Changing a minibinder against YezG

The target is the immunity protein YezG from Bacillus spizizenii.

Target sequence: MDTPKMGDLYQRIANQINEMIPSEWENVYLYAEILDDSSEVYFYFNIPGKNEFLYSHNIPEHFNVSEDIYDDLLIELQESFEELREEYEKNNPETWTNLTLKLDRTGQFSIDYNYEDVIASELNGSQRKAVWVYKNLGLMPKRKTVRDFLEDYIKTNEGKI

Starting binder: MKLLTYEEFKKLSIEERKAYLREYLKEKGKSEEDIEYVIKNARGWRFSEDRLFKRVEEILDEN

Backbone model:
């Protein structure tokens, strides 16, 4: 259930994402995992006319912009998601552990909340990220052990991905 | 090196957190490439101490 404050937070988050990307962009796919004692946020985006998706944490190197500025903006974005989770908890007996946010350059916006107990998951954080990136973007990780994991995961879960 | 508690880690600036992680990984004998890969993926992390190192090890095990 969305409250007026949640609506304000969605707008702030969209503005923060836009500020973090130093170029024009067409689509953003964002993952946020927010727990009582941890926050991890990253996203992928593409430049208009290009199908290649760029990893958010490569922004400083790719665009030759300040790591310090990028890191400060990322911290502010994470704080907005922490506020979103706090507001959500006020009106819900259980709260999400992670979410997928999609945003396009026309301003079309969606959030899908996921309630999985990620601490109890059989998949570790790197494996969950690999699955998420594959499901949302069709990308395979390059590092061998997690890539081998994902290839097996896809075979085992064929038709569910 | 001395391992920090969560409360001590929380008080570190972004640059101090990066330096702490670099020192930790150097002591574990990790390559410069692996160190920078971890630092890049750790951007913005707010993890308790025990979950921080578990997450670092997960990233290292990707390869």
């Amino acid at each position: 259930m969305d409250t007026p404050k949640m609506g304000d937070l969605y707008q702030r988050i969209a503005n923060q994402i836009n500020e973090m990307i130093p170029s024009e962009w067409e689509n953003v796919y964002l993952y946020a995992e927010i727990l009582d004692d941890s926050s991890e946020v990253y996203f992928y985006f593409n430049i208009p006319g290009k199908n290649e998706f760029l990893y958010s944490h490569n922004i400083p190197e790719h665009f030759n912009v300040s790591e310090d500025i990028y890191d400060d903006l990322l911290i502010e974005l994470q704080e907005s998601f922490e506020e979103l989770r706090e507001e959500y908890e006020k009106n819900n007996p259980e709260t999400w552990t992670n979410l997928t946010l999609k945003l396009d350059r026309t301003g079309q916006f969606s959030i899908d909340y996921n309630y999985e107990d990620v601490i109890a998951s059989e998949l570790n954080g790197s494996q969950r990220k690999a699955v998420w990136v594959y499901k949302n973007l069709g990308l395979m990780p390059k590092r061998k052990t997690v890539r081998d994991f994902l290839e097996d995961y896809i075979k085992t879960n064929e038709g569910k991905i | 090196m001395k391992l920090l508690t969560y409360e001590e880690f929380k008080k570190l600036s972004i640059e101090e957190r990066k330096a702490y992680l670099r020192e930790y990984l150097k002591e574990k004998g990790k390559s410069e490439e692996d160190i920078e890969y971890v630092i890049k993926n750790a951007r913005g992390w707010r993890f308790s101490e025990d979950r921080l190192f578990k997450r670092v090890e997960e990233i290292l095990d990707e390869n």

Every structure and every effect on binding described here is a computed prediction, not a measurement.

1. Is the F47A/D50G/K54E variant predicted to bind worse than the starting binder, the first incumbent? Result: No, about equally, so the incumbent stays. In the binder's strand, Phe47 rests against target Ser38 and Glu40, while the smaller Ala47 reaches only Ser38. Binder positions 50 and 54, in helix 4, have no steady contact with the target before or after. The aromatic ring appears dispensable in this combination.

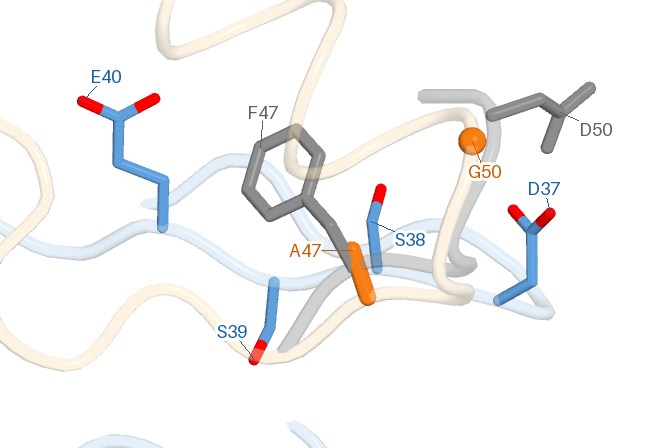
F47A and D50G near target Asp37 to Glu40, with old side chains gray, new ones orange and target residues blue. Throughout, dashed lines are the polar contacts of just the one model drawn; the text follows the consensus of the predictions, so the two can differ.

2. Should we expect K18H/Y37Q/E58T to leave binding intact or alter it? Result: Predicted binding becomes far worse. In binder helix 2, Lys18 forms salt bridges with target Glu67 and Asp71; the shorter, mostly neutral histidine only grazes Asp71. In helix 3, Gln37 trades tyrosine's packing against target Arg143 for a hydrogen bond. In helix 4, Thr58 loses the hydrogen bonds to target Gly125 and Ser126. Any of these losses could contribute.

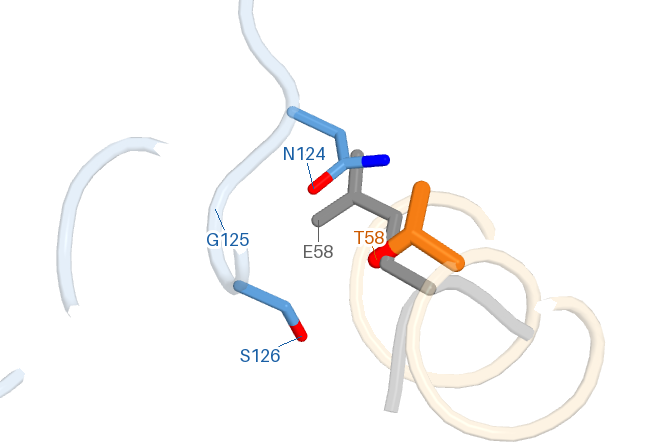
E58T beside target Asn124, Gly125 and Ser126.

3. How does I14Q/F47A alter the binder's recognition of the target? Result: Predicted recognition is about the same, and neither change is kept. In binder helix 2, Gln14 retains isoleucine's contact with target Asp71 and adds Ile75, while binder Ala47 again gives up target Glu40. The effects may both be small, or they may cancel.

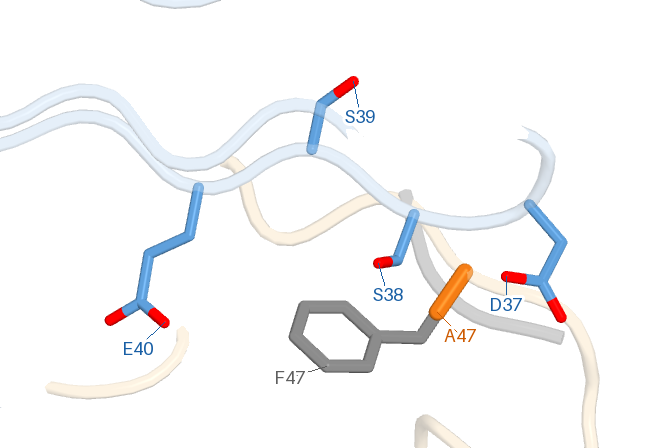
F47A beside target Asp37, Ser38, Ser39 and Glu40.

4. Does W45I/F47A improve predicted binding? Result: Yes, and this variant becomes the incumbent. In the binder's strand, Ile45 lies against target Glu40 as tryptophan did, and Ala47 touches only target Ser38, so the contacts do not explain the gain. Isoleucine's branched side chain favors strands and may steady the pairing with the target's backbone. The two level rounds containing F47A hint at a role for W45I, but it is not tested alone.

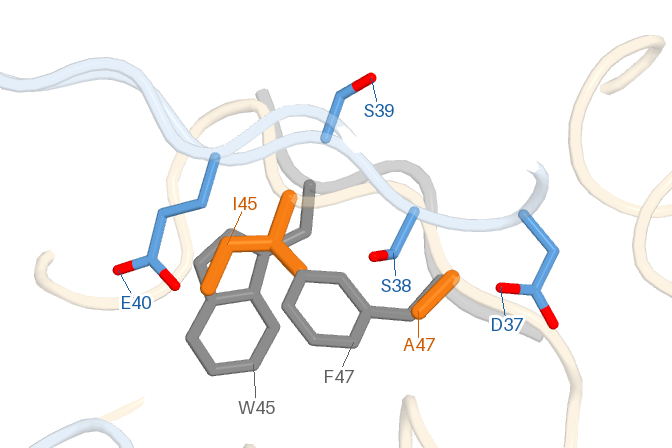
W45I and F47A along target Asp37 to Glu40.

5. How should G44T/I45T rank against the incumbent in binding? Result: Below it, by prediction. Binder Gly44, in the loop before the strand, hydrogen-bonds through its backbone to target Gln78. Threonine keeps that bond, adds another and meets target Asp71, Leu74 and Ile75. Binder Thr45 still touches target Glu40, but binder Arg43 loses its bond to the backbone of target His57. The loop may need glycine's flexibility, or position 45 may prefer a more hydrophobic residue.

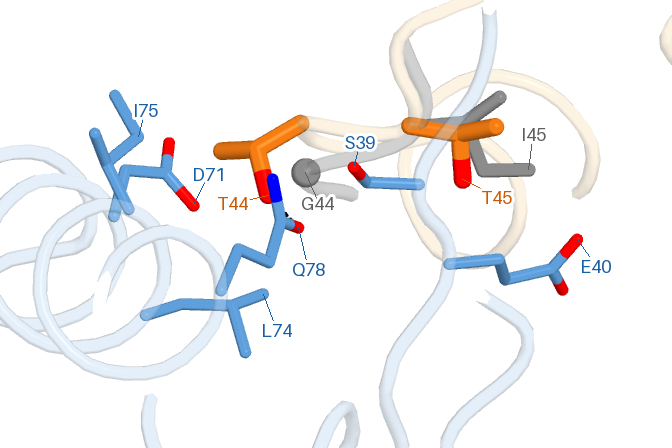
G44T and I45T with target Glu40, Asp71, Leu74, Ile75 and Gln78.

6. If N63T were built, would it beat the incumbent at binding? Result: Probably not; it is predicted to fall short. At the binder's C-terminus, both residues lean on target Arg143 and make a backbone hydrogen bond to target Thr145. Neighboring binder Glu62 loses its contact with Arg143, perhaps because the substitution shifts the end of the chain.

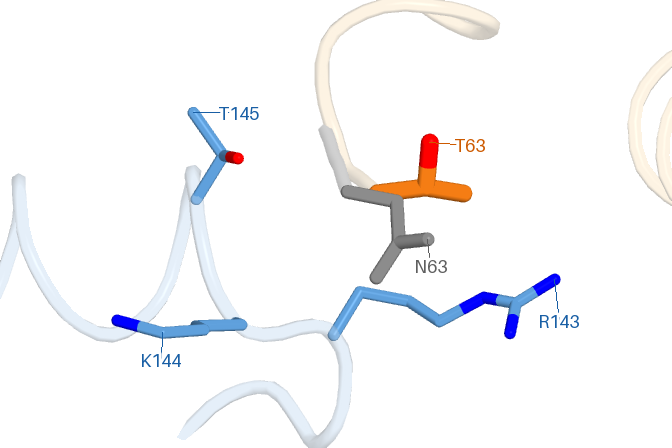
N63T beside target Arg143, Lys144 and Thr145.

7. Is Y37T/R55K/I59L predicted to bind worse than the incumbent? Result: Yes, far worse. In the incumbent, Tyr37 lies against target Arg143. Arg55, in binder helix 4, forms a salt bridge with target Glu40, touches Gly125 and hydrogen-bonds to Ser126, which binder Ile59 only brushes. The variant cannot be placed reliably on the target, so its contacts are unknown. Lysine may fail to link these sites as arginine's broad charged group does, but the three changes cannot be separated.

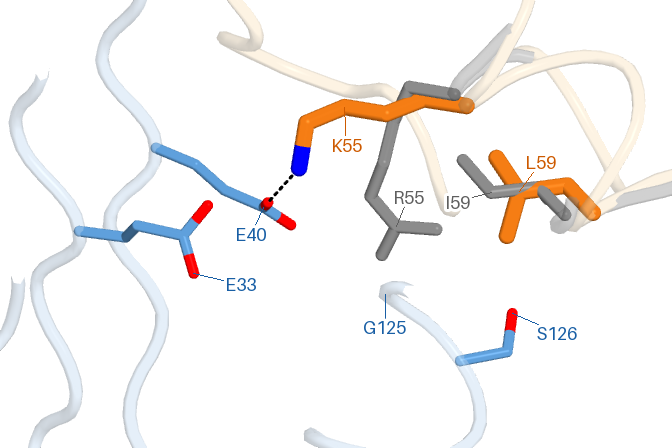
R55K and I59L with target Glu33, Glu40, Gly125 and Ser126.

8. Should we expect K40S/G44K to preserve binding or shift it? Result: Predicted binding shifts for the worse. Lys40, in binder helix 3, touches target His57, hydrogen-bonds to Asn58 and pairs with Glu61; serine instead bonds to target Glu67. Binder Lys44 gains salt bridges to target Glu67 and Asp71, while binder Lys18 loses Glu67. The new lysine may merely compete for acids that already have partners. Both rounds replacing Gly44 fare worse, though each includes a second change.

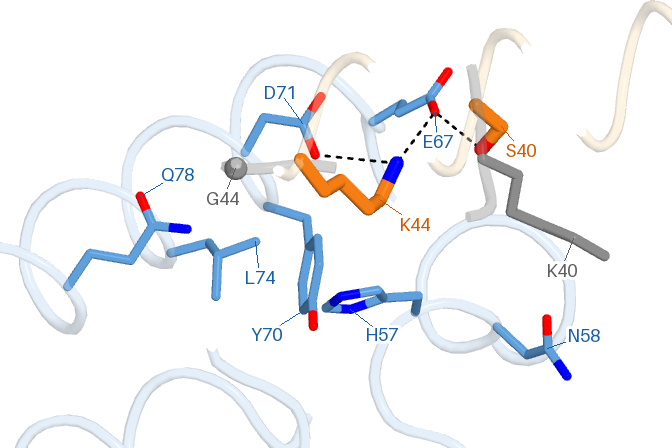
K40S and G44K with target His57, Asn58, Glu67, Asp71 and Gln78.

9. How does R51L affect recognition of the target? Result: Predicted recognition is essentially unchanged, and the incumbent stays. Arg51, in binder helix 4, forms a salt bridge with target Asp37 and a hydrogen bond to Ser38. Leucine loses both and simply rests against Asp37, while binder Gly44 gains backbone bonds to target Val41 and His57. A positive charge seems unnecessary at position 51.

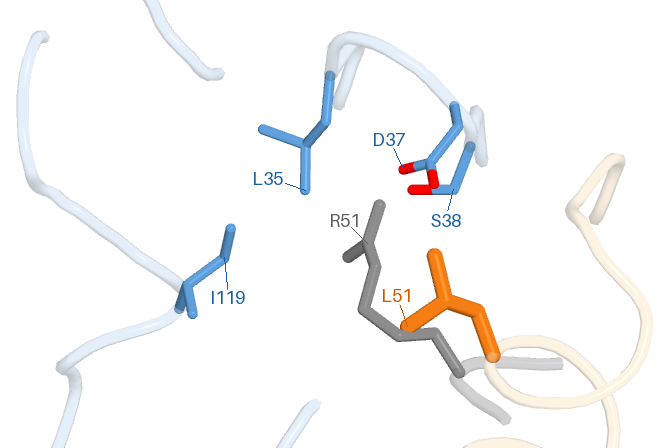
R51L near target Leu35, Asp37, Ser38 and Ile119.

10. Does I14R/N41H/N63Q improve predicted binding? Result: No, it is roughly neutral and is not kept. Binder Arg14 forms salt bridges with target Glu67, Asp68 and Asp71, but binder Lys18 loses its own to Glu67 and Asp71, suggesting an exchange with little net benefit. In helix 3, His41 loses asparagine's hydrogen bond to target Tyr55. Binder Gln63 stays in contact with target Arg143 and Thr145.

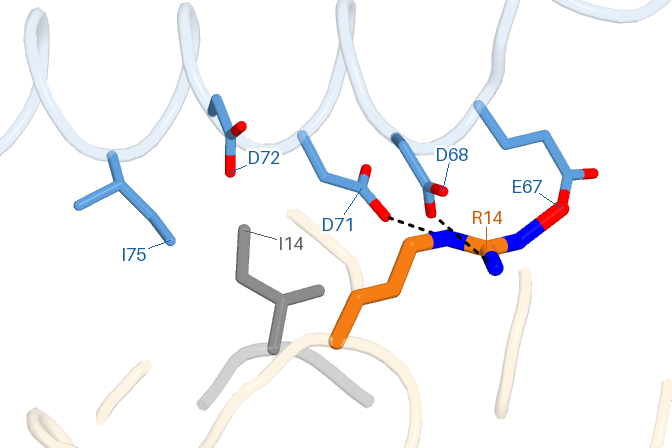
I14R with target Glu67, Asp68, Asp71, Asp72 and Ile75.

11. Where should I14Q rank against the incumbent in binding? Result: Above it, by prediction, and the change is carried forward. Binder Ile14 touches target Asp71, Asp72 and Ile75. Glutamine touches only Asp71, and binder Lys18 gains a salt bridge to target Asp68. A neutral polar residue may suit this acidic surface without displacing Lys18. I14Q brings no gain alongside F47A in round 3, so its benefit may depend on the surrounding sequence.

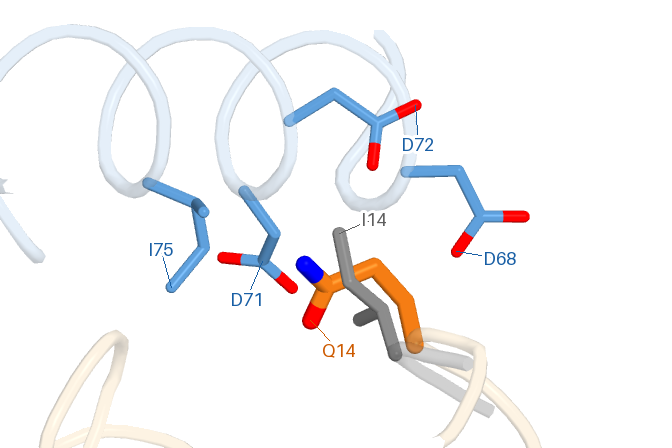
I14Q beside target Asp68, Asp71, Asp72 and Ile75.

12. If N63R were built, would it outdo the incumbent at binding? Result: Probably not; its predicted binding is worse. Binder Arg63 keeps backbone bonding to target Thr145 but puts a positive charge beside target Arg143. Farther away, binder Lys18 and Arg43 lose contacts with target Asp71. Repulsion may contribute, although uncharged threonine also falls short here, so asparagine's size or backbone preferences may matter too.

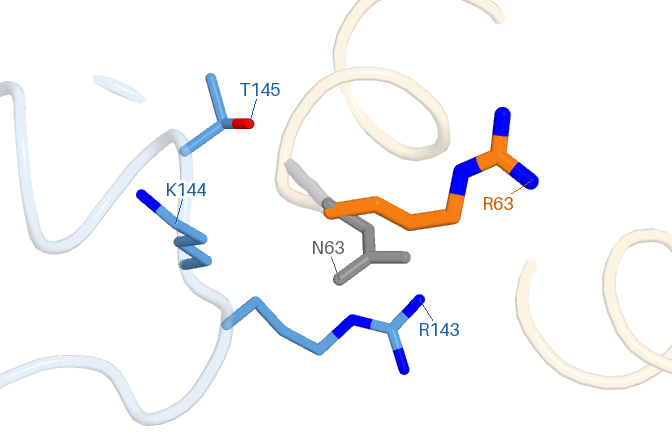
N63R beside target Arg143, Lys144 and Thr145.

13. Is R43K expected to bind worse than the incumbent? Result: No, about equally, and Arg43 stays. At the end of binder helix 3, lysine preserves the salt bridges to target Glu67 and Asp71 and the packing against His57 and Tyr70, but loses the hydrogen bonds to His57. A long, positively charged side chain appears sufficient here.

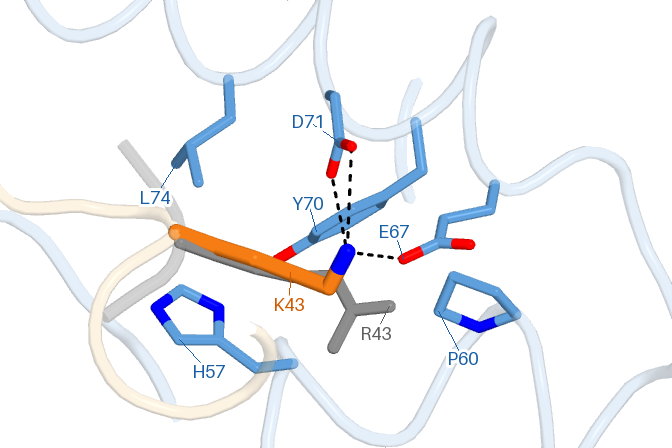
R43K among target His57, Glu67, Tyr70 and Asp71.

14. Should we expect E36K/E49S/R51Y to leave binding intact or alter it? Result: Predicted binding improves, making this the incumbent. Binder Tyr51 gives up arginine's contacts with target Asp37 and Ser38 and settles against target Ile119, a plausible hydrophobic partner for its ring. Binder positions 36 and 49, in helices 3 and 4, make no lasting target contact either way, though replacing their glutamates may ease repulsion from a largely acidic site. Binder Tyr6 and Lys10 also engage target Glu82, but they do so in level rounds too. No single change can take the credit.

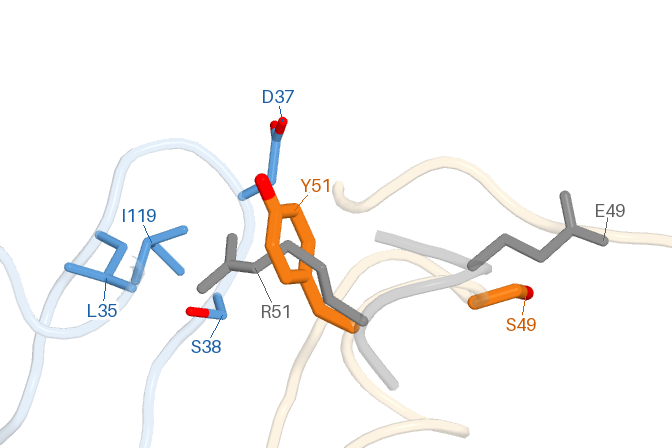
R51Y and E49S with target Leu35, Asp37, Ser38 and Ile119.

The best design overall carries I14Q/E36K/W45I/F47A/E49S/R51Y, from rounds 4, 11 and 14. It is predicted to bind far better than the start, and its interface is modelled with confidence.

Final binder: MKLLTYEEFKKLSQEERKAYLREYLKEKGKSEEDIKYVIKNARGIRASSDYLFKRVEEILDEN

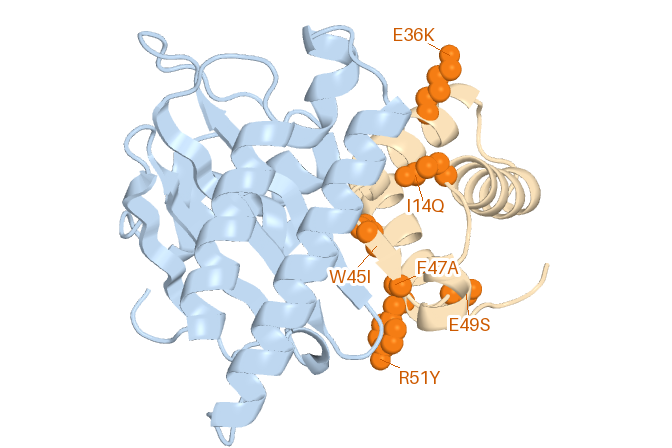
The whole final complex, with the target pale blue, the binder pale orange and side chains that differ from the start as orange spheres.

The predictions favor a binder whose strand region pairs backbone to backbone with the target, joining binder Gly44, Arg46 and Ser48 to target Val41, Ser39 and Asp37. Here they prefer Ile45 with Ala47 over the two aromatic residues. On one side, long positive side chains at binder positions 18, 40 and 43 meet target Glu61, Glu67 and Asp71, with a neutral glutamine at binder position 14. On the other, binder Arg55, Glu58 and Glu62 hydrogen-bond around target Ser126, while the rings of binder Tyr37 and Tyr51 lie against target Arg143 and Ile119. Position 51 also accepts arginine or leucine.

The predictions argue against threonine or arginine in place of binder Asn63 and, less certainly, against a side chain at position 44. Extra positive residues that compete with binder Lys18 show no benefit. The largest predicted losses come from combinations that replace binder Tyr37 along with Lys18 and Glu58, or with Arg55 and Ile59, so these residues are best preserved until tested singly.